A nanobody against an Erysipelothrix thioredoxin family protein

The target is a thioredoxin family protein from Erysipelothrix sp.

Target sequence: MKTLLFPTGKHLVEVPCNTCDATYSLSEVAHRVAQKFENIEYHLLPMDEQLPEIAKAWDVTQVPALVLIDEGEIVGKVHGYQPDEILELYIQAKMKEEIY

Starting nanobody, numbered sequentially along the chain: EVQLVESGGGLVQPGGSLRLSCAASGRTPSIIAMGWYRQAPGKGRELVAGITTEDGRKGYADSVKGRFTISRDNAKNTLYLQMNSLRPEDTAVYYCAFLEENRSGGFINIKAYWGQGTLVTVSS

Folding the sequences together gives this model.
């Protein structure tokens, strides 16, 4: 699936959950894990009027979600909490990056 | 459901070599990646090496690059870690993991299957 929002480069883009309470969140894990790869940027989408349209366009049916984008292509999607070490392997597999 | 059993751990002197094996039994058609992890006493579990199922692309942590090699059998039921030039800091319990991705009930799920681990001790 192609997207115009992140047309080049490698991105981990979080689609947030506006109604969730979390003591350990996908945001903290995603941010930490992204820092272990030189070429990957983490983004948290703002909770504004455009969010539902972006989520629909990306076929994100459950939130919070992490969407993996490589050169404008959605190559993976993850829902909910994932431990750092599992997300690292998933990113390596989907985004063709080496572990730091 | 898949079950993973590691073997090949033991006591080895610095500079030595060991080969770890991870035997998989059961069926899981949606495995996208496999990895070796290690957990040293008092530390978190860290990814050491990974390999993708589709194209066999490998990746390594900086601390083991050039010394460790991940591979798998073409029968695709056994994962290996060749560990050369072992150092005392490589002492850890080593785990294999298989990473499944599937869409179930409108959800995108990642599931990790873990072995119970094999101890590697590098000491004089």
């Amino acid at each position: 699936m192609k997207t115009l929002l992140f047309p080049t480069g490698k991105h981990l883009v979080e689609v947030p959950c506006n109604t969730c309470d979390a003591t350990y969140s996908l945001s903290e894990v995603a941010h930490r894990v992204a820092q272990k790869f030189e070429n990957i940027e983490y983004h948290l989408l703002p909770m504004d009027e455009q969010l539902p349209e972006i989520a629909k366009a990306w076929d994100v049916t459950q939130v919070p979600a992490l969407v993996l984008i490589d050169e404008g292509e959605i190559v993976g999607k993850v829902h909910g909490y994932q431990p750092d070490e599992i997300l690292e392997l998933y990113i390596q597999a989907k985004m063709k990056e080496e572990i730091y | 459901e898949v079950q993973l059993v590691e073997s090949g751990g033991g006591l080895v002197q610095p500079g030595g070599s060991l080969r770890l094996s991870c035997a998989a039994s059961g069926r899981t058609p949606s495995i996208i990646a496999m990895g070796w992890y290690r957990q040293a006493p008092g530390k978190g579990r860290e990814l050491v090496a990974g390999i993708t199922t589709e194209d066999g692309r490998k990746g390594y942590a900086d601390s083991v690059k050039g010394r460790f090699t991940i591979s798998r059998d073409n029968a695709k039921n056994t994962l290996y870690l060749q560990m050369n030039s072992l150092r005392p800091e490589d002492t850890a319990v080593y785990y294999c993991a298989f990473l499944e991705e599937n869409r179930s009930g409108g959800f995108i799920n990642i599931k990790a299957y873990w072995g119970q681990g094999t101890l590697v001790t590098v000491s004089s």

Nothing here has been measured; every structure and every effect on binding is a prediction.

For this binder, T52A is predicted to help binding. Thr52, in CDR2, rests against the target's Ala93, and the smaller alanine keeps that contact. Elsewhere, binder Asp55 gains a salt bridge to target Lys96, while binder Arg45 loses its bridge to target Glu85. A plain methyl group may suit the small, nonpolar Ala93 better than a branched, polar side chain does. This variant becomes the current lead.

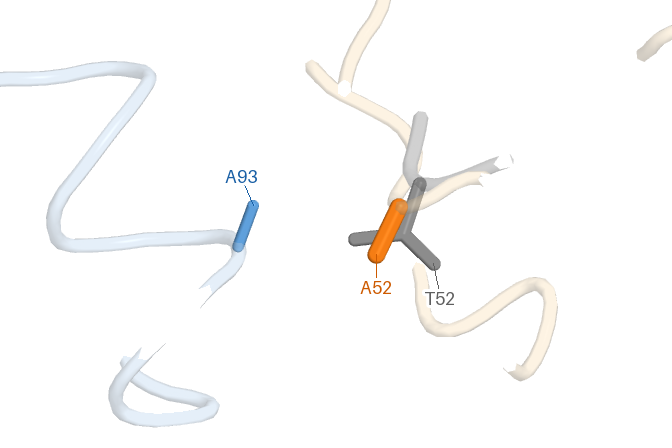
T52A beside target Ala93, with the old side chain in gray, the new one in orange and the target in blue. These views use one predicted model apiece and draw its polar contacts as dashes; only those that persist from model to model count as bonds in the text.

S104F, placed in the current lead, leaves predicted binding where it was. Neither serine nor phenylalanine makes lasting contact with the target from this CDR3 position, so the ring apparently has nothing to bury itself against. The swap is not kept.

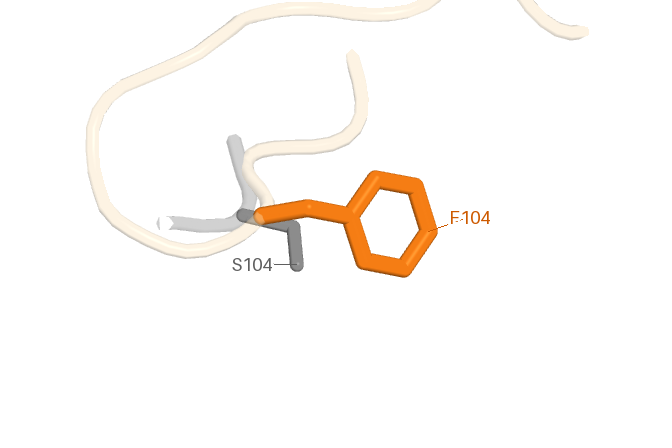
S104F, with no target residue near enough to be drawn.

With I108S, the prediction is essentially no change from the current lead. In CDR3, Ile108 lies against target Lys77 and forms a backbone hydrogen bond with target His79. Serine pairs with the Lys77 backbone instead, and both touches and hydrogen-bonds to target Tyr90. Binder Phe107 picks up Lys77, but the bridge from binder Asp55 to target Lys96 goes. Gains and losses may cancel, and Ile108 stays.

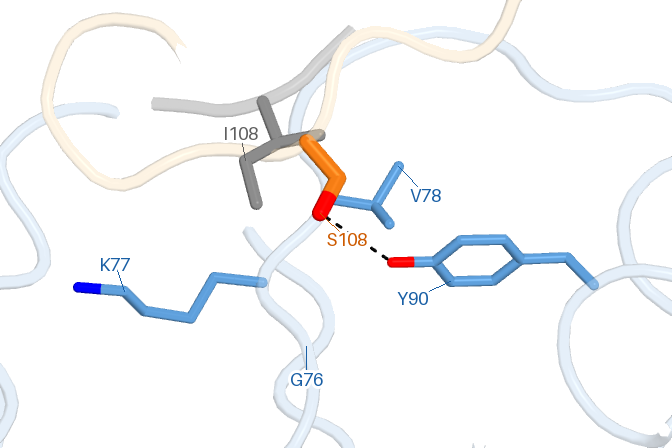
I108S with target Gly76, Lys77, Val78 and Tyr90.

G35D is predicted to hinder binding severely. Gly35, in CDR1, only grazes target Leu89, and with aspartate there the binder cannot be placed reliably on the target. A likely reason is that a charged group is forced into a tight, greasy spot, away from water. The lead keeps glycine.

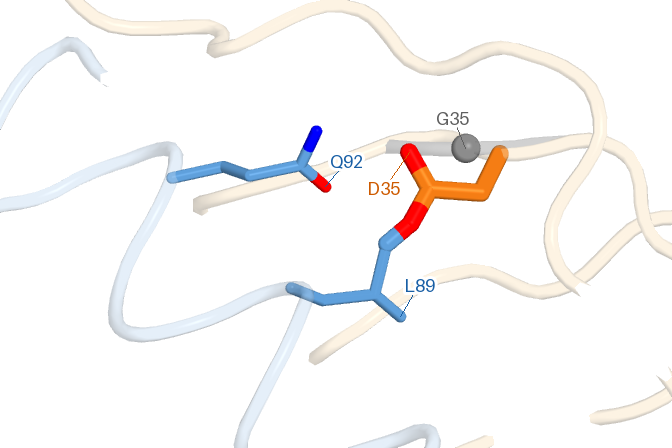
G35D with target Leu89 and Gln92.

Putting L99W into the current lead shifts predicted binding sharply for the worse. Leu99, in CDR3, nestles among Ile86, Leu89 and Tyr90 on a target helix. The variant yields no trustworthy bound arrangement and is dropped. Tryptophan is also hydrophobic, so the trouble is probably its size and rigid shape.

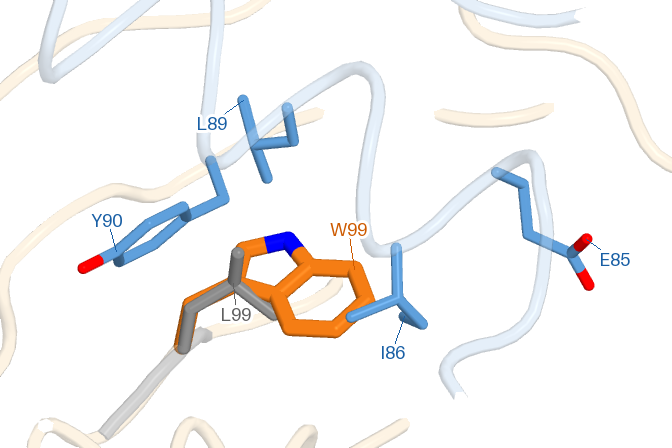
L99W, laid onto the earlier design's pose, with target Glu85, Ile86, Leu89 and Tyr90.

For G35T, the computed result is a large regression from the current lead. Where glycine sits just within reach of target Leu89, threonine leaves the binding arrangement uncertain, and it is discarded. Threonine is neutral, so charge alone cannot explain both results at binder position 35. Lack of room for a side chain would fit both.

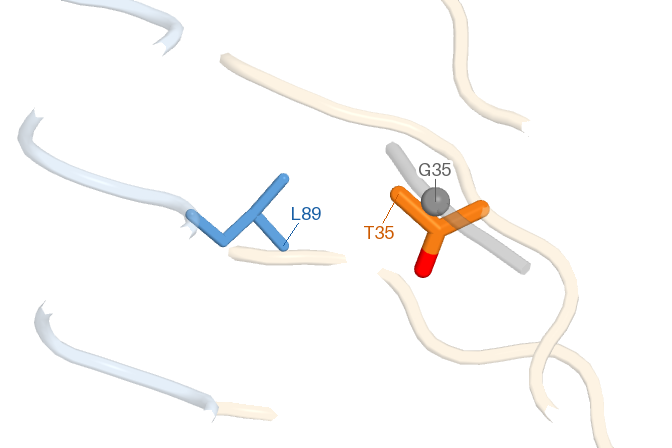
G35T with target Leu89.

In this binder, A33D is expected to hinder binding greatly. Ala33, in CDR1, sets its methyl group against target Leu89, whereas the aspartate variant gives no dependable complex. Pressing a larger, charged group onto leucine is presumably costly, though this swap cannot separate size from charge. Alanine remains.

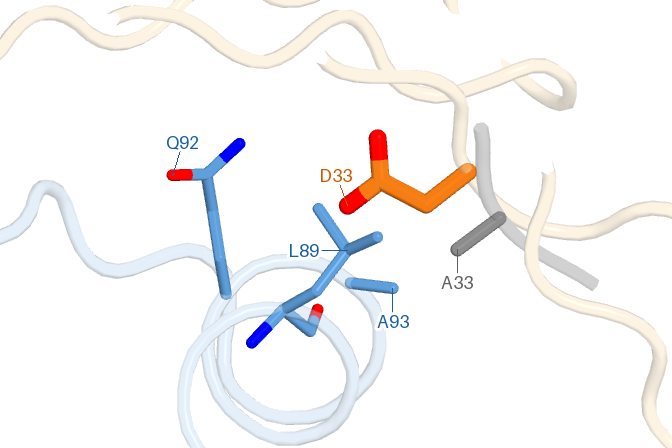
A33D with target Leu89, Gln92 and Ala93.

R57F, placed in the current lead, shifts predicted binding favorably. Arg57, in CDR2, lies along target Lys96 and hydrogen-bonds to its backbone. Phenylalanine gives up that bond but spreads across target Gln92, Lys96 and Glu97. Polar residues like these have hydrocarbon stems that a ring can cover, and removing a positive charge beside lysine may also help. The lead now carries T52A and R57F.

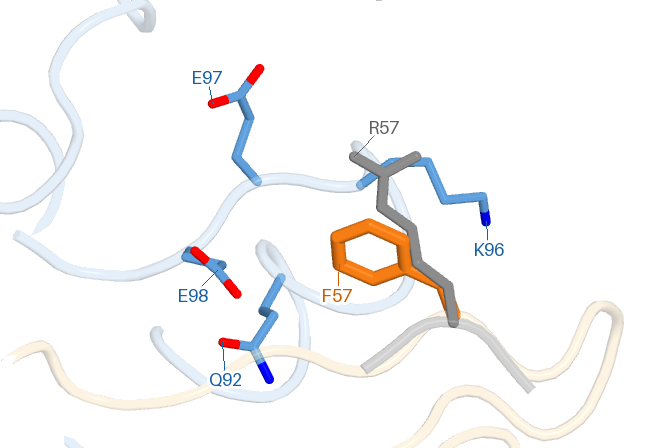
R57F with target Gln92, Lys96, Glu97 and Glu98.

M34K brings no real predicted change from the current lead. Methionine and lysine alike only brush target Leu89 from this CDR1 position. Residue 34 lies between the binder's sensitive positions 33 and 35, but probably points away from the interface, as neighbors along a strand face opposite ways. Met34 is retained.

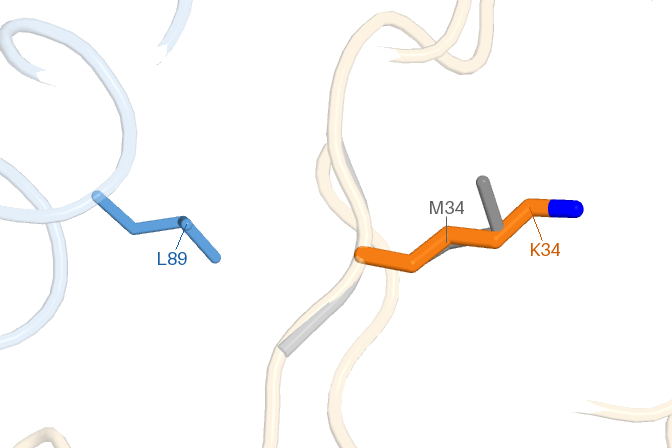
M34K with target Leu89.

Together, S104F and I110L are predicted to be neutral for binding. Binder position 104 again finds no steady partner. Also in CDR3, Leu110 meets the same target residues as Ile110, namely Val78, Gln82, Ile86 and Tyr90, while binder Glu101 stops leaning on Tyr90. The patch seems to accept either isomer, and neither swap is carried forward.

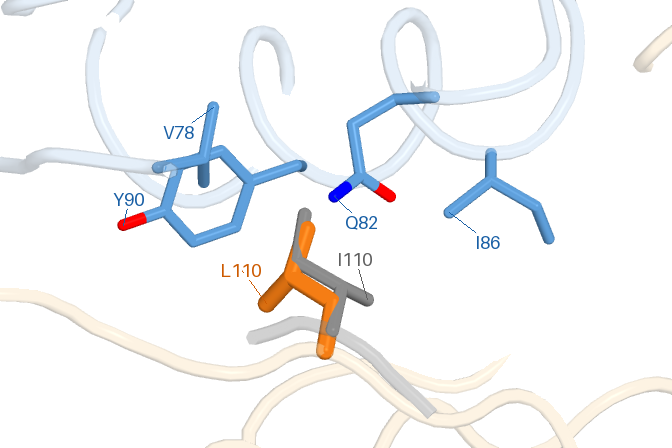
I110L with target Val78, Gln82, Ile86 and Tyr90.

I108S, now tried in the lead that contains Phe57, leaves modelled binding about where it was. Serine again trades the backbone bond with target His79 for one with Lys77 and hydrogen-bonds to target Tyr90. Binder Phe107 extends onto target Val60, Ala65 and Lys77, while binder Glu101 no longer rests against Tyr90. The new contacts may only repay the loss of the isoleucine side chain, and the lead is unchanged.

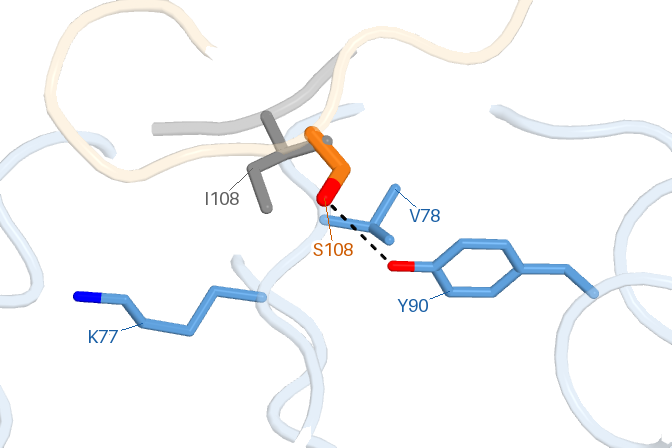
I108S with target Lys77, Val78 and Tyr90.

For F107I with I108T, the prediction is no appreciable change from the current lead. Ile107 touches target Gln62 and His79 just as phenylalanine does. Thr108, branched like isoleucine, preserves the contact with target Lys77 and the backbone bond to His79. This stretch of CDR3 may depend more on its backbone than on particular side chains. The pair is set aside.

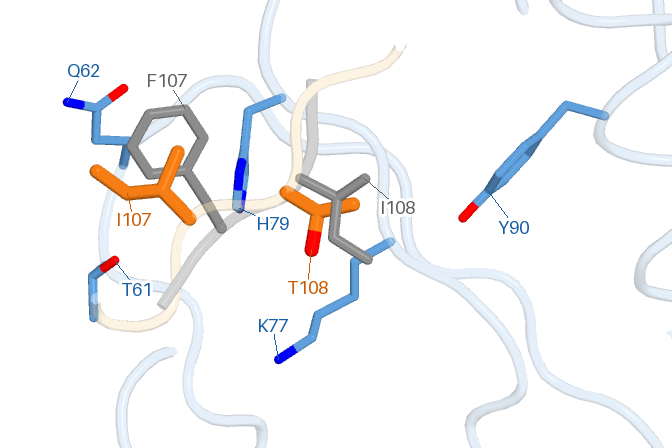
F107I and I108T with target Thr61, Gln62, Lys77, His79 and Tyr90.

For this binder, I108S with I110L is predicted to help binding. Ser108 again moves its backbone bond from target His79 to Lys77 and hydrogen-bonds to target Tyr90, which loses its bond to binder Glu101. Leu110 holds target Val78, Ile86 and Tyr90 but releases Gln82. In the framework, Arg45 regains its salt bridge to target Glu85, and Asp62 forms a backbone bond with target Ile99.

There are apparent costs too: binder Tyr37 and Leu99 lose touch with target Leu89 and Ile86 respectively, and binder Arg103 approaches the like-charged target Lys94. Neither I108S alone nor I110L alongside S104F improves the prediction, so the gain seems to belong to the combination, perhaps through a small reseating of the binder. Both swaps join the lead.

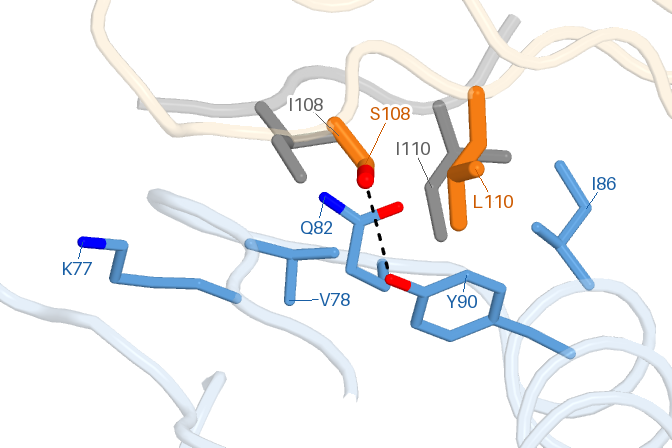
I108S and I110L with target Lys77, Val78, Gln82, Ile86 and Tyr90.

F107V, placed in this new lead, leaves predicted binding much as it was. Phe107 now spans target Val60, Gln62, Ala65, Lys77, Val78 and His79, and the smaller valine gives up Ala65 and Val78. Binder Ser104 gains a backbone hydrogen bond to Gln62, and binder Glu101 replaces Ser108 as the hydrogen-bond partner of target Tyr90. These adjustments may offset the lost surface. Phe107 stays.

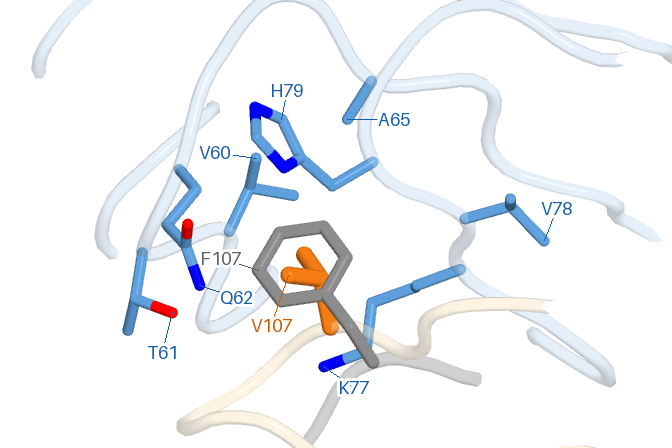
F107V with target Val60, Gln62, Ala65, Lys77, Val78 and His79.

G50F with G59D is a predicted regression from the current lead. These CDR2 glycines scarcely reach the target, Gly50 near its Leu89 and Gln92, and Gly59 near its Gln92 and Glu98. Phe50 presses on Gln92, while Asp59 hydrogen-bonds to the backbone of target Ile99 but sits against the negative Glu98. Binder Ala52 and Phe57 come away from target Ala93 and Gln92 respectively, and binder Arg45 loses its salt bridge. Crowding, charge repulsion or both could be responsible, and both swaps are dropped.

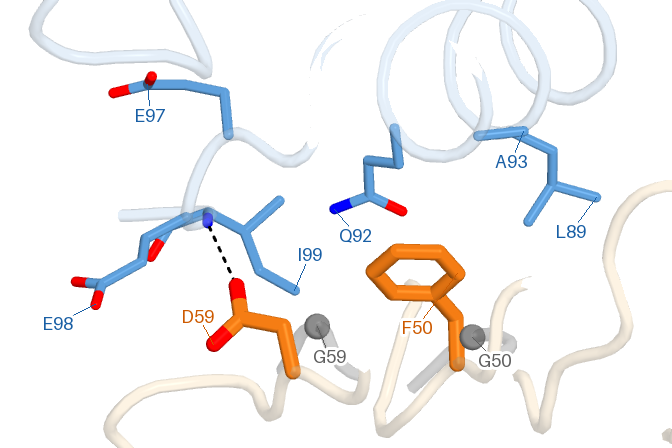
G50F and G59D with target Leu89, Gln92, Ala93, Glu97, Glu98 and Ile99.

D55E is computed to be neutral for binding. Asp55, in CDR2, forms a salt bridge with target Lys96, whereas the longer glutamate has no stable target contact despite carrying the same charge. The bridge appears to be worth little. The lead keeps aspartate.

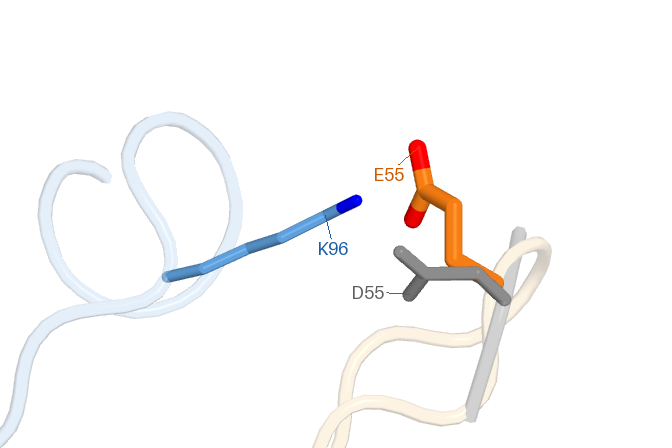
D55E with target Lys96.

Introducing D55S into the current lead also leaves predicted binding about where it was. Serine removes the charge and only skims target Lys96. Both swaps at this position fit the general observation that salt bridges open to water often contribute little. Asp55 remains.

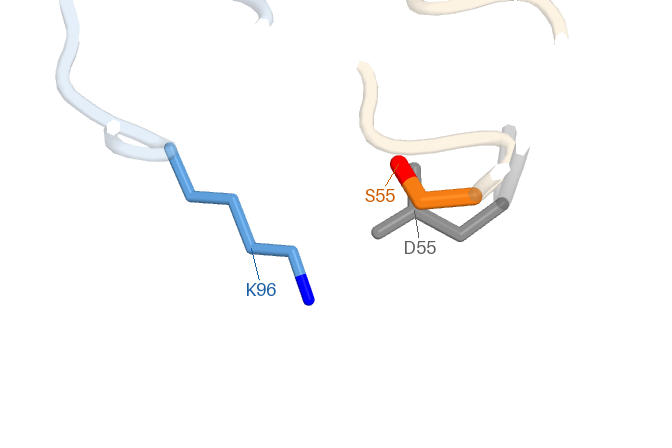
D55S with target Lys96.

With F107L, the prediction is again little change from the current lead. Leucine retains target Gln62, Lys77 and His79 but loses Val60, Ala65 and Val78. Binder Gly105 gains a backbone hydrogen bond to target Thr61, and target Tyr90 again switches its hydrogen bond from binder Ser108 to Glu101. As with valine, the loop seems to adapt to a smaller hydrophobic residue. The swap is not adopted.

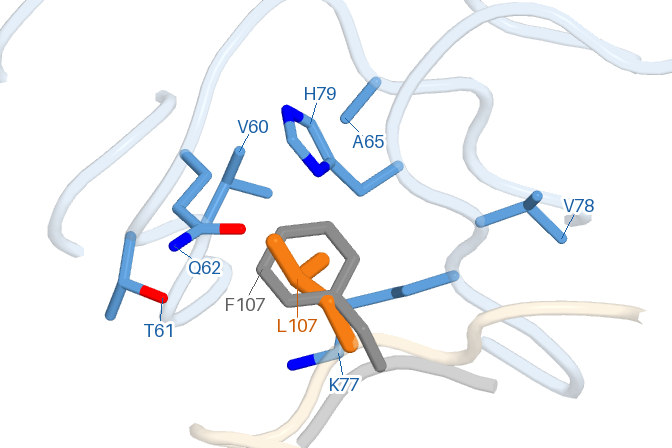
F107L with target Val60, Gln62, Ala65, Lys77, Val78 and His79.

The best design overall carries T52A, R57F, I108S and I110L. It is predicted to bind far better than the starting nanobody, and its interface is modelled with confidence.

Final sequence: EVQLVESGGGLVQPGGSLRLSCAASGRTPSIIAMGWYRQAPGKGRELVAGIATEDGFKGYADSVKGRFTISRDNAKNTLYLQMNSLRPEDTAVYYCAFLEENRSGGFSNLKAYWGQGTLVTVSS

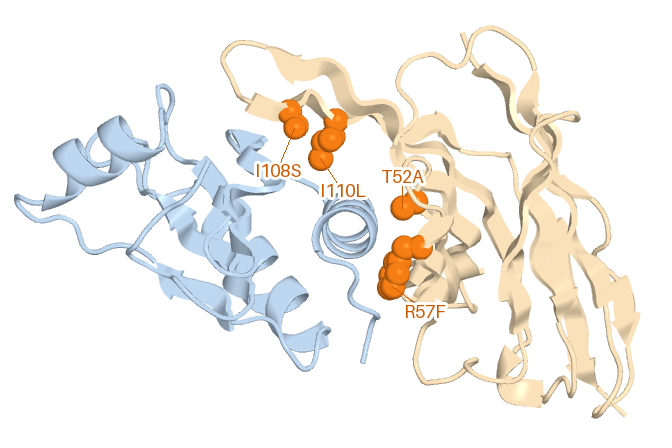
The whole final complex, with the target in pale blue, the binder in pale orange and the side chains that differ from the start as orange spheres.

The predictions favor a close, nonpolar fit around the target helix bearing Ile86, Leu89, Tyr90 and Ala93. On the binder, that means very small residues at Ala33, Gly35 and Ala52, and medium aliphatic ones at Leu99 and Leu110. An aromatic ring at binder position 57 is favored over arginine against target Gln92 and Lys96. Serine at 108, bonding to the target's Lys77 backbone and to Tyr90, is favored when Leu110 accompanies it. The framework also takes part, with Tyr37 and Arg45 at target Glu85, Leu47 at target Leu89 and Lys65 at target Glu98, although no variant tests these positions.

The binder has more freedom at positions 55 and 104, and at 107 among the hydrophobic residues tried. The predictions argue most strongly against added bulk or charge facing target Leu89, from binder positions 33, 35 and 99. They also favor keeping the glycines at 50 and 59 over pairing a large ring at the first with an acid at the second, next to target Glu98.